# An antibody Fv against a DUF4828 domain

The surface covered by this antibody Fv was a patch of β-strands and adjoining loops on a DUF4828 domain-containing protein from Secundilactobacillus. All structures and binding effects described here were predicted by computation, and none was measured in an experiment.

Target sequence: MKNGQSFFRDFLPKQKHTKQSKKVSPIIFVGSWQLQLSDNARIHSLVIGPDLTVNIDHRTIPAQVESLTSDSLVLLDHYGYHITIQADNDVPVQLFDEADDVYYVISPVQDQ

Starting Fv: VH: QVQLVQSGAEVKKPGSSVKVSCKASGGSFSNHITHWVRQAPGQGLEWMGGILAKVDYTDYNQRFKGRVTITADESTSTAYMELSSLRSEDTAVYYCARLPTSLYGDPSSSYWGQGTLVTVSS VL: DIVMTQTPLSLSVTPGQPASISCRSSQSLLDLGGRTFLHWYLQKPGQSPQLLIYFASNRASGVPDRFSGSGSGTDFTLKISRVEAEDVGVYYCMQSYQFPYTFGQGTKLEIK

Binder residues carry the prefix H: or L: for the heavy or light chain, and target residues carry none. Numbering is sequential along each chain.

In the starting model, CDR-H2 lay over Leu52, Val65 and Leu68, while CDR-H1 and CDR-H3 met a more polar area around Asp51, Thr53 and Gln64. The light chain reached Ser32, Val47, Pro50, His58 and Val109. Each mutant was made from the best design so far, the incumbent, and compared with it.

## The light-chain loops and CDR-H1

With L:Tyr101→His, predicted binding went down, and the starting design remained the incumbent. The CDR-L3 tyrosine had only grazed Pro50 and Asp51, and the mutant could not be placed reliably on the target. Such light contacts did not explain the loss.

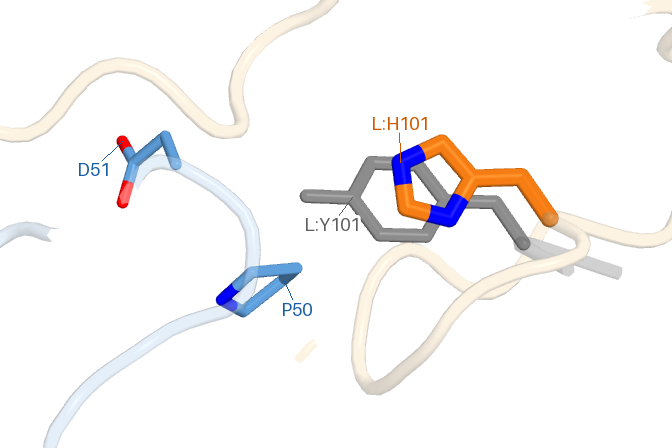
L:Tyr101→His near Pro50 and Asp51, with the old side chain in gray, the new one in orange and target residues in blue. These views use one predicted model apiece and draw its polar contacts as dashes; the text follows the consensus of the predictions, so the two can differ.

Against the target, the L:Gly34→Thr mutant was predicted to perform about on par with the incumbent. In CDR-L1, glycine had merely brushed His58, whereas threonine rested against it and hydrogen-bonded to its backbone. The added contact brought no clear benefit, and glycine was kept.

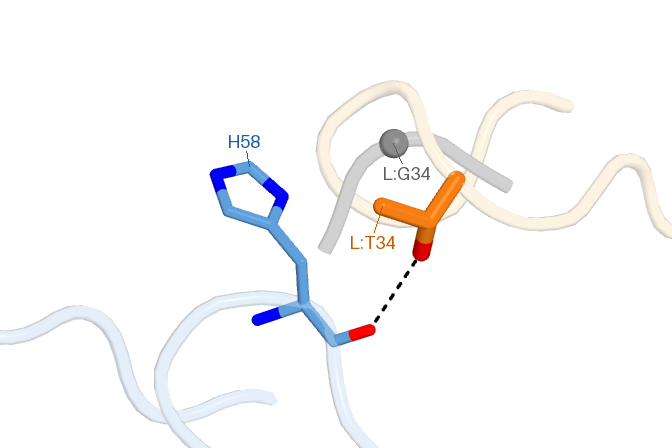
L:Gly34→Thr beside target His58.

Upon H:Asn31→Ser, the complex was predicted to form less readily. The CDR-H1 asparagine had both packed against Gln64 and hydrogen-bonded to it. Serine, though polar, may have been too short to do the same, but the mutant's position was too uncertain to tell. Asparagine stayed.

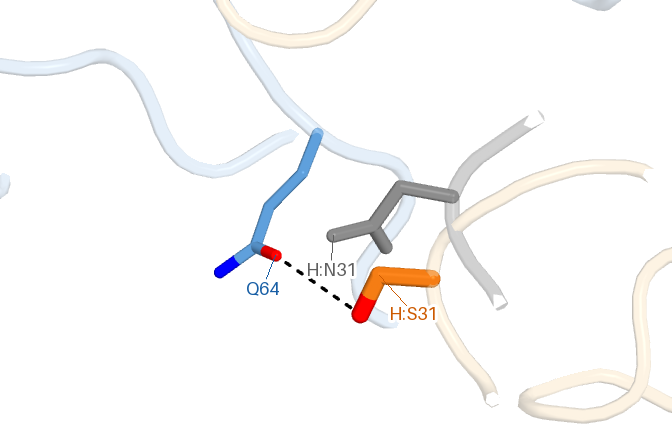
H:Asn31→Ser beside target Gln64.

## Pro50, Asp51 and their surroundings

Owing to H:Thr101→Ser, the modelled complex strengthened, and this mutant became the incumbent. Both residues hydrogen-bonded from CDR-H3 to Asp51, whose carboxylate is a natural partner for a hydroxyl. Serine lacks threonine's methyl group, so it may have made the same bond with less crowding.

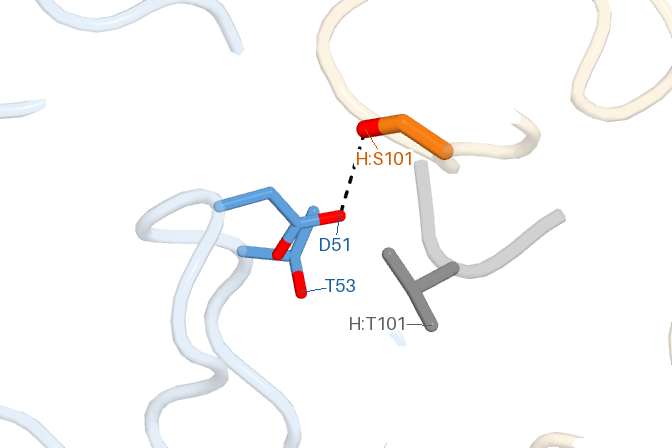
H:Thr101→Ser with target Asp51 and Thr53.

Incorporating H:Lys54→Val + L:Phe99→Ile greatly reduced predicted affinity, and neither mutation was kept. The CDR-H2 lysine had skimmed Gln64, Val65 and Glu66, while the CDR-L3 phenylalanine had rested on Pro50. No dependable arrangement emerged for the mutant. Losing an aromatic face against proline was a plausible cause, as was losing a positive charge near Glu66, but the pair did not separate them.

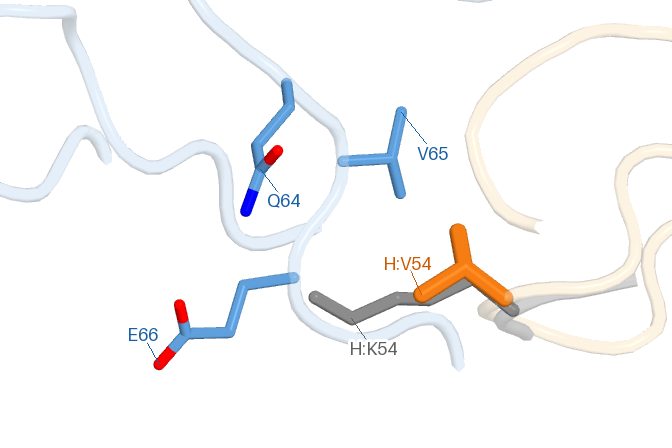
H:Lys54→Val, overlaid on the earlier design's pose, with target Gln64, Val65 and Glu66.

With H:Ser101→Val, predicted binding fell steeply, so serine stayed. Valine has no hydroxyl to offer Asp51, and the model could not settle on a binding mode. Because valine is nearly the shape of threonine, the order of serine, then threonine, then valine suggested that the hydroxyl mattered greatly and that branching was unhelpful.

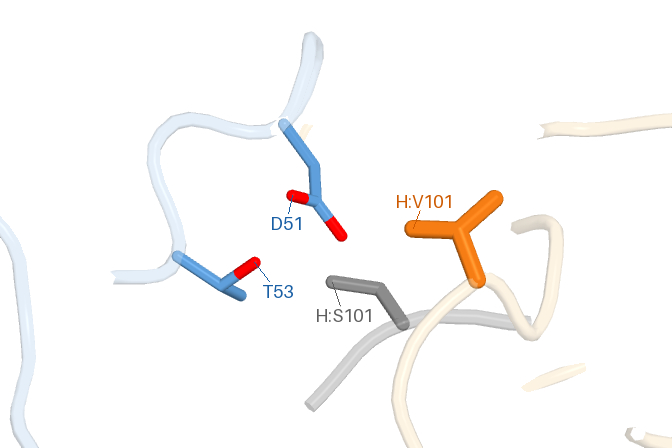
H:Ser101→Val, overlaid on the earlier design's pose, with target Asp51 and Thr53.

The L:Leu32→His + L:Tyr101→Phe mutant was predicted to perform far worse than the incumbent and was set aside. The CDR-L1 leucine had lain against Ser32, with its backbone hydrogen-bonded to His58, while the tyrosine had sat at the fringe of Pro50 and Asp51. The mutant gave no trustworthy geometry. Exchanging an aliphatic group for a polar ring, removing the tyrosine hydroxyl, or both could have been responsible.

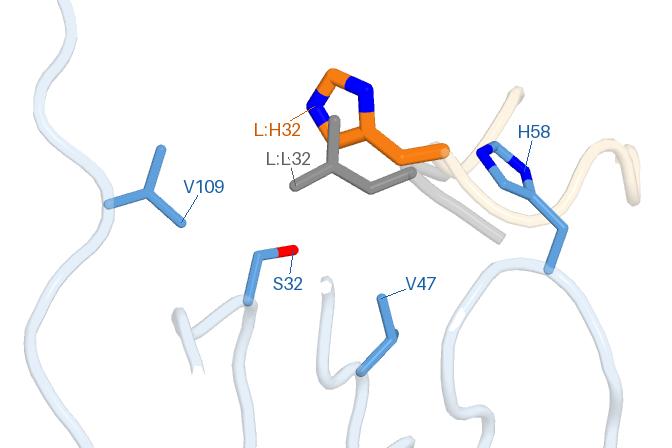
L:Leu32→His, overlaid on the earlier design's pose, with target Ser32, Val47, His58 and Val109.

## The surface around Thr53 and Thr60

Upon H:Leu103→His + L:Ser96→Leu, the complex was expected to form less readily, and the incumbent stood. In CDR-H3, histidine preserved leucine's packing against Thr53 and added hydrogen bonds to the backbones of Asp51 and Ala63. The backbone of L:Gly34 also gained a bond to His58, while position L:96 in CDR-L3 only brushed Pro50 before and after. The new bonds may not have repaid the cost of stripping water from histidine, although the light-chain mutation could also have contributed.

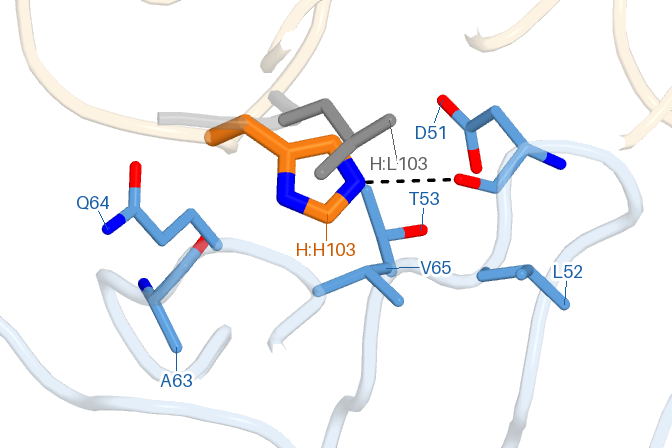
H:Leu103→His among target Asp51, Leu52, Thr53, Ala63, Gln64 and Val65.

Owing to H:His32→Tyr + H:Leu103→Asn, the modelled complex weakened, and both mutations were dropped. Neither residue at H:32 in CDR-H1 made lasting contact with the target. Where leucine had simply leaned on Thr53, asparagine hydrogen-bonded to its side chain and backbone and packed against Thr53, Val54 and Thr60. The Fv shifted, and the H:Ser102 backbone gained a bond to Thr60. This richer polar network did not account for the decline.

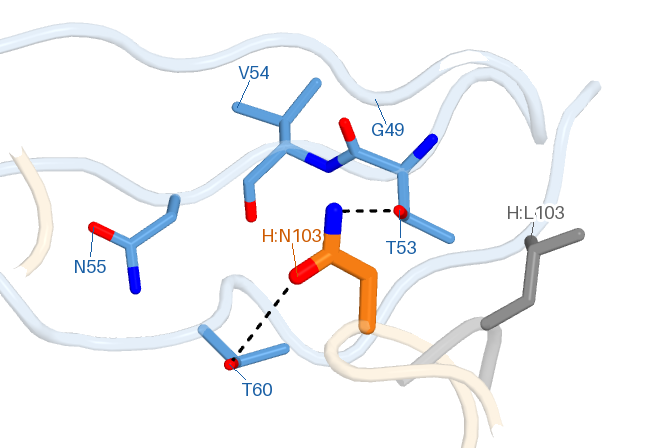
H:Leu103→Asn, with the old binder overlaid on the new pose, near target Gly49, Thr53, Val54, Asn55 and Thr60.

Incorporating L:Arg35→Asn + L:Tyr97→Leu boosted predicted affinity, and both mutations passed into the new incumbent. The CDR-L1 arginine had hydrogen-bonded to Thr60, whereas asparagine only skimmed Asn55 and Thr60. Position L:97 in CDR-L3 stayed in marginal contact with Pro50. The contacts offered no reason for the gain; smaller side chains may have eased the fit, but neither mutation could be credited alone.

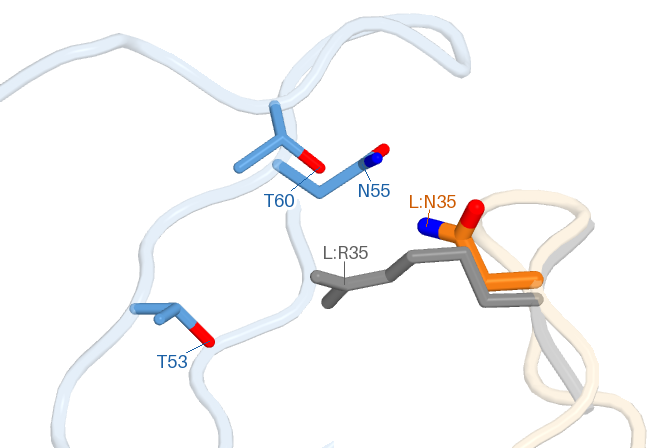
L:Arg35→Asn with target Thr53, Asn55 and Thr60.

## CDR-H2 and the CDR3 loops

With H:Tyr57→Met, predicted binding dropped sharply, and tyrosine was retained. This CDR-H2 residue had packed against Pro26 and Leu52 and hydrogen-bonded to the Pro50 backbone. The mutant's placement was unresolved. Methionine is hydrophobic but has neither a rigid ring nor a hydroxyl, so hydrophobicity alone appeared insufficient here.

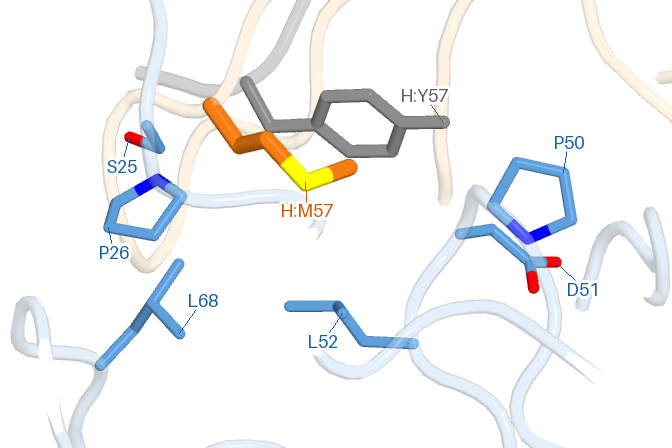
H:Tyr57→Met among target Ser25, Pro26, Pro50, Asp51, Leu52 and Leu68.

Against the target, the H:Ser102→Thr + H:Leu103→Tyr mutant was predicted to perform worse than the incumbent and was not carried forward. Threonine kept serine's contact with Thr60 and added a hydrogen bond to Thr53. Tyrosine lay against Gln64 rather than Thr53, and neighbouring H:Tyr104 gained contact with His78. The large ring may have fitted poorly where leucine had sat, though its effect was not isolated.

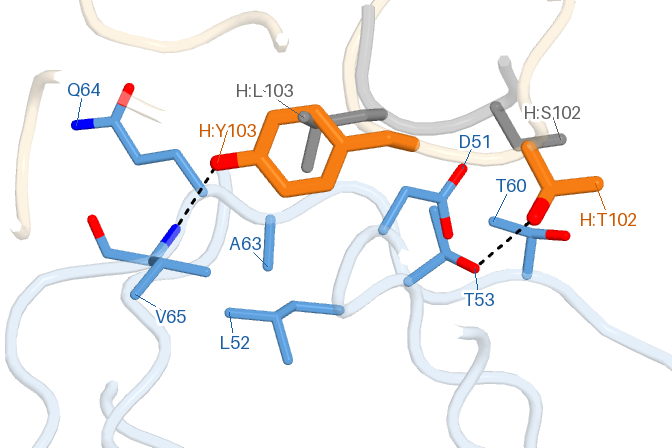
H:Ser102→Thr + H:Leu103→Tyr with target residues including Thr53, Thr60 and Gln64.

Upon H:Thr58→Ile, the complex was predicted to form more readily, making this mutant the incumbent. In CDR-H2, a hydrogen bond to Lys23 gave way to packing against the same residue, and H:Tyr57 gained packing against Pro50. Lysine's long hydrocarbon stem can suit a nonpolar partner, and isoleucine may also have helped seat the adjacent tyrosine.

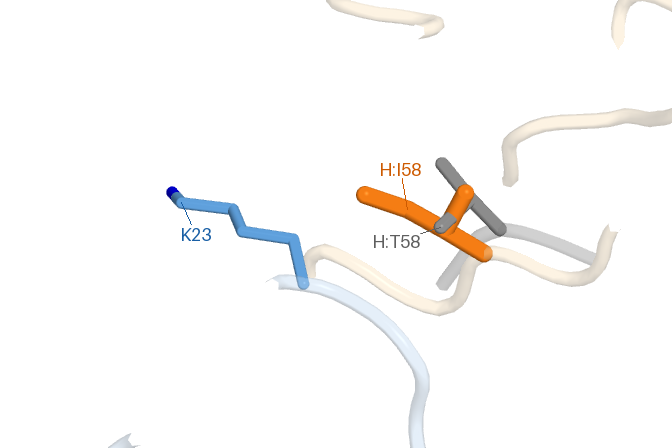
H:Thr58→Ile beside target Lys23.

Owing to L:Phe99→Gln, the modelled complex weakened greatly, so phenylalanine stayed. Its ring had covered Pro50, and with a flexible polar amide in its place the Fv could not be positioned with confidence. Together with the earlier mutant carrying isoleucine here, this suggested that the proline was best matched by a flat aromatic face.

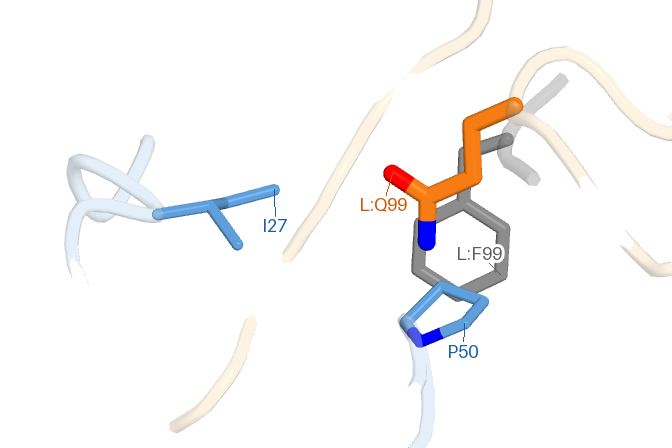
L:Phe99→Gln, overlaid on the earlier design's pose, with target Ile27 and Pro50.

Incorporating H:Ile58→Thr + H:Leu103→Asp severely reduced predicted affinity, and the incumbent was unchanged. The restored threonine scarcely reached Lys23, and H:Tyr57 lost its packing against Pro50. Aspartate gave up leucine's contact with Thr53 and only grazed Thr60, although H:Ser102 gained a hydrogen bond to Thr53. Reversing a favorable mutation probably explained part of the loss, and a charge in place of leucine may have added to it.

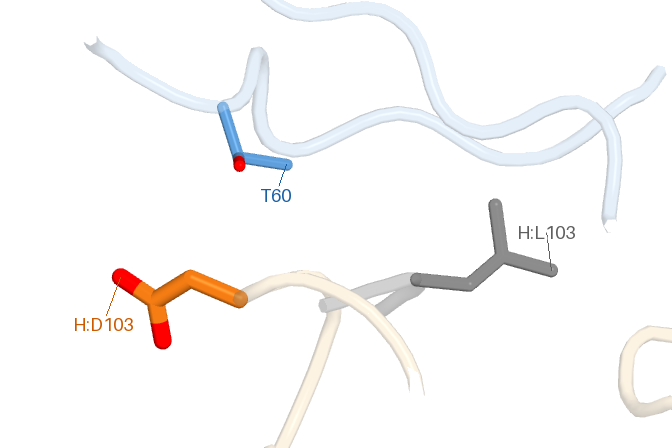
H:Leu103→Asp, with the old binder overlaid on the new pose, near target Thr60.

## The interface as a whole

The best design carried H:Thr58→Ile + H:Thr101→Ser + L:Arg35→Asn + L:Tyr97→Leu. It ranked far above the start in predicted binding, and its interface was modelled with moderate confidence.

Final Fv: VH: QVQLVQSGAEVKKPGSSVKVSCKASGGSFSNHITHWVRQAPGQGLEWMGGILAKVDYIDYNQRFKGRVTITADESTSTAYMELSSLRSEDTAVYYCARLPSSLYGDPSSSYWGQGTLVTVSS VL: DIVMTQTPLSLSVTPGQPASISCRSSQSLLDLGGNTFLHWYLQKPGQSPQLLIYFASNRASGVPDRFSGSGSGTDFTLKISRVEAEDVGVYYCMQSLQFPYTFGQGTKLEIK

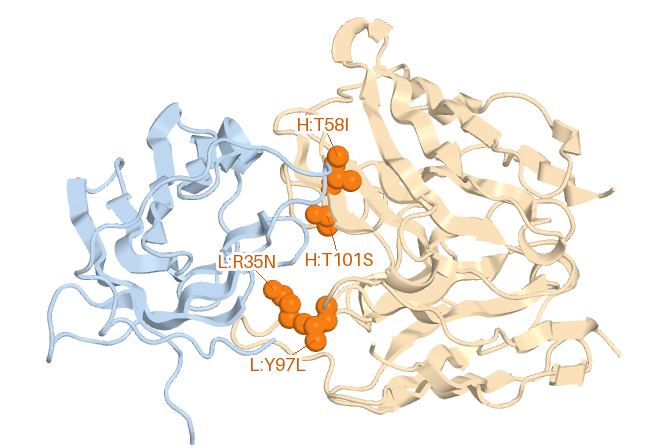
The whole final complex, with the target in pale blue, the binder in pale orange and the side chains that differ from the start as orange spheres.

The predictions favored aromatic side chains around Pro50: phenylalanine at L:99, and tyrosine at H:57, which bonded to the proline's backbone while packing against Leu52 and Leu68. They also favored a small hydroxyl at H:101 for Asp51, asparagine at H:31 for Gln64, and isoleucine at H:58 against Lys23, which formed a salt bridge with H:Asp56 in the final model. Asparagine at L:35 and leucine at L:97 were favored as a pair.

Leucine remained the preferred partner for Thr53 at H:103. Every mutant with a polar, charged or aromatic replacement there ranked lower, although each carried a second mutation. The predictions also argued against replacing L:Tyr101, removing the hydroxyl facing Asp51 or giving up the rings at H:57 and L:99. Extra hydrogen bonds were no dependable guide on this surface, where the models favored close nonpolar packing around well-placed polar groups.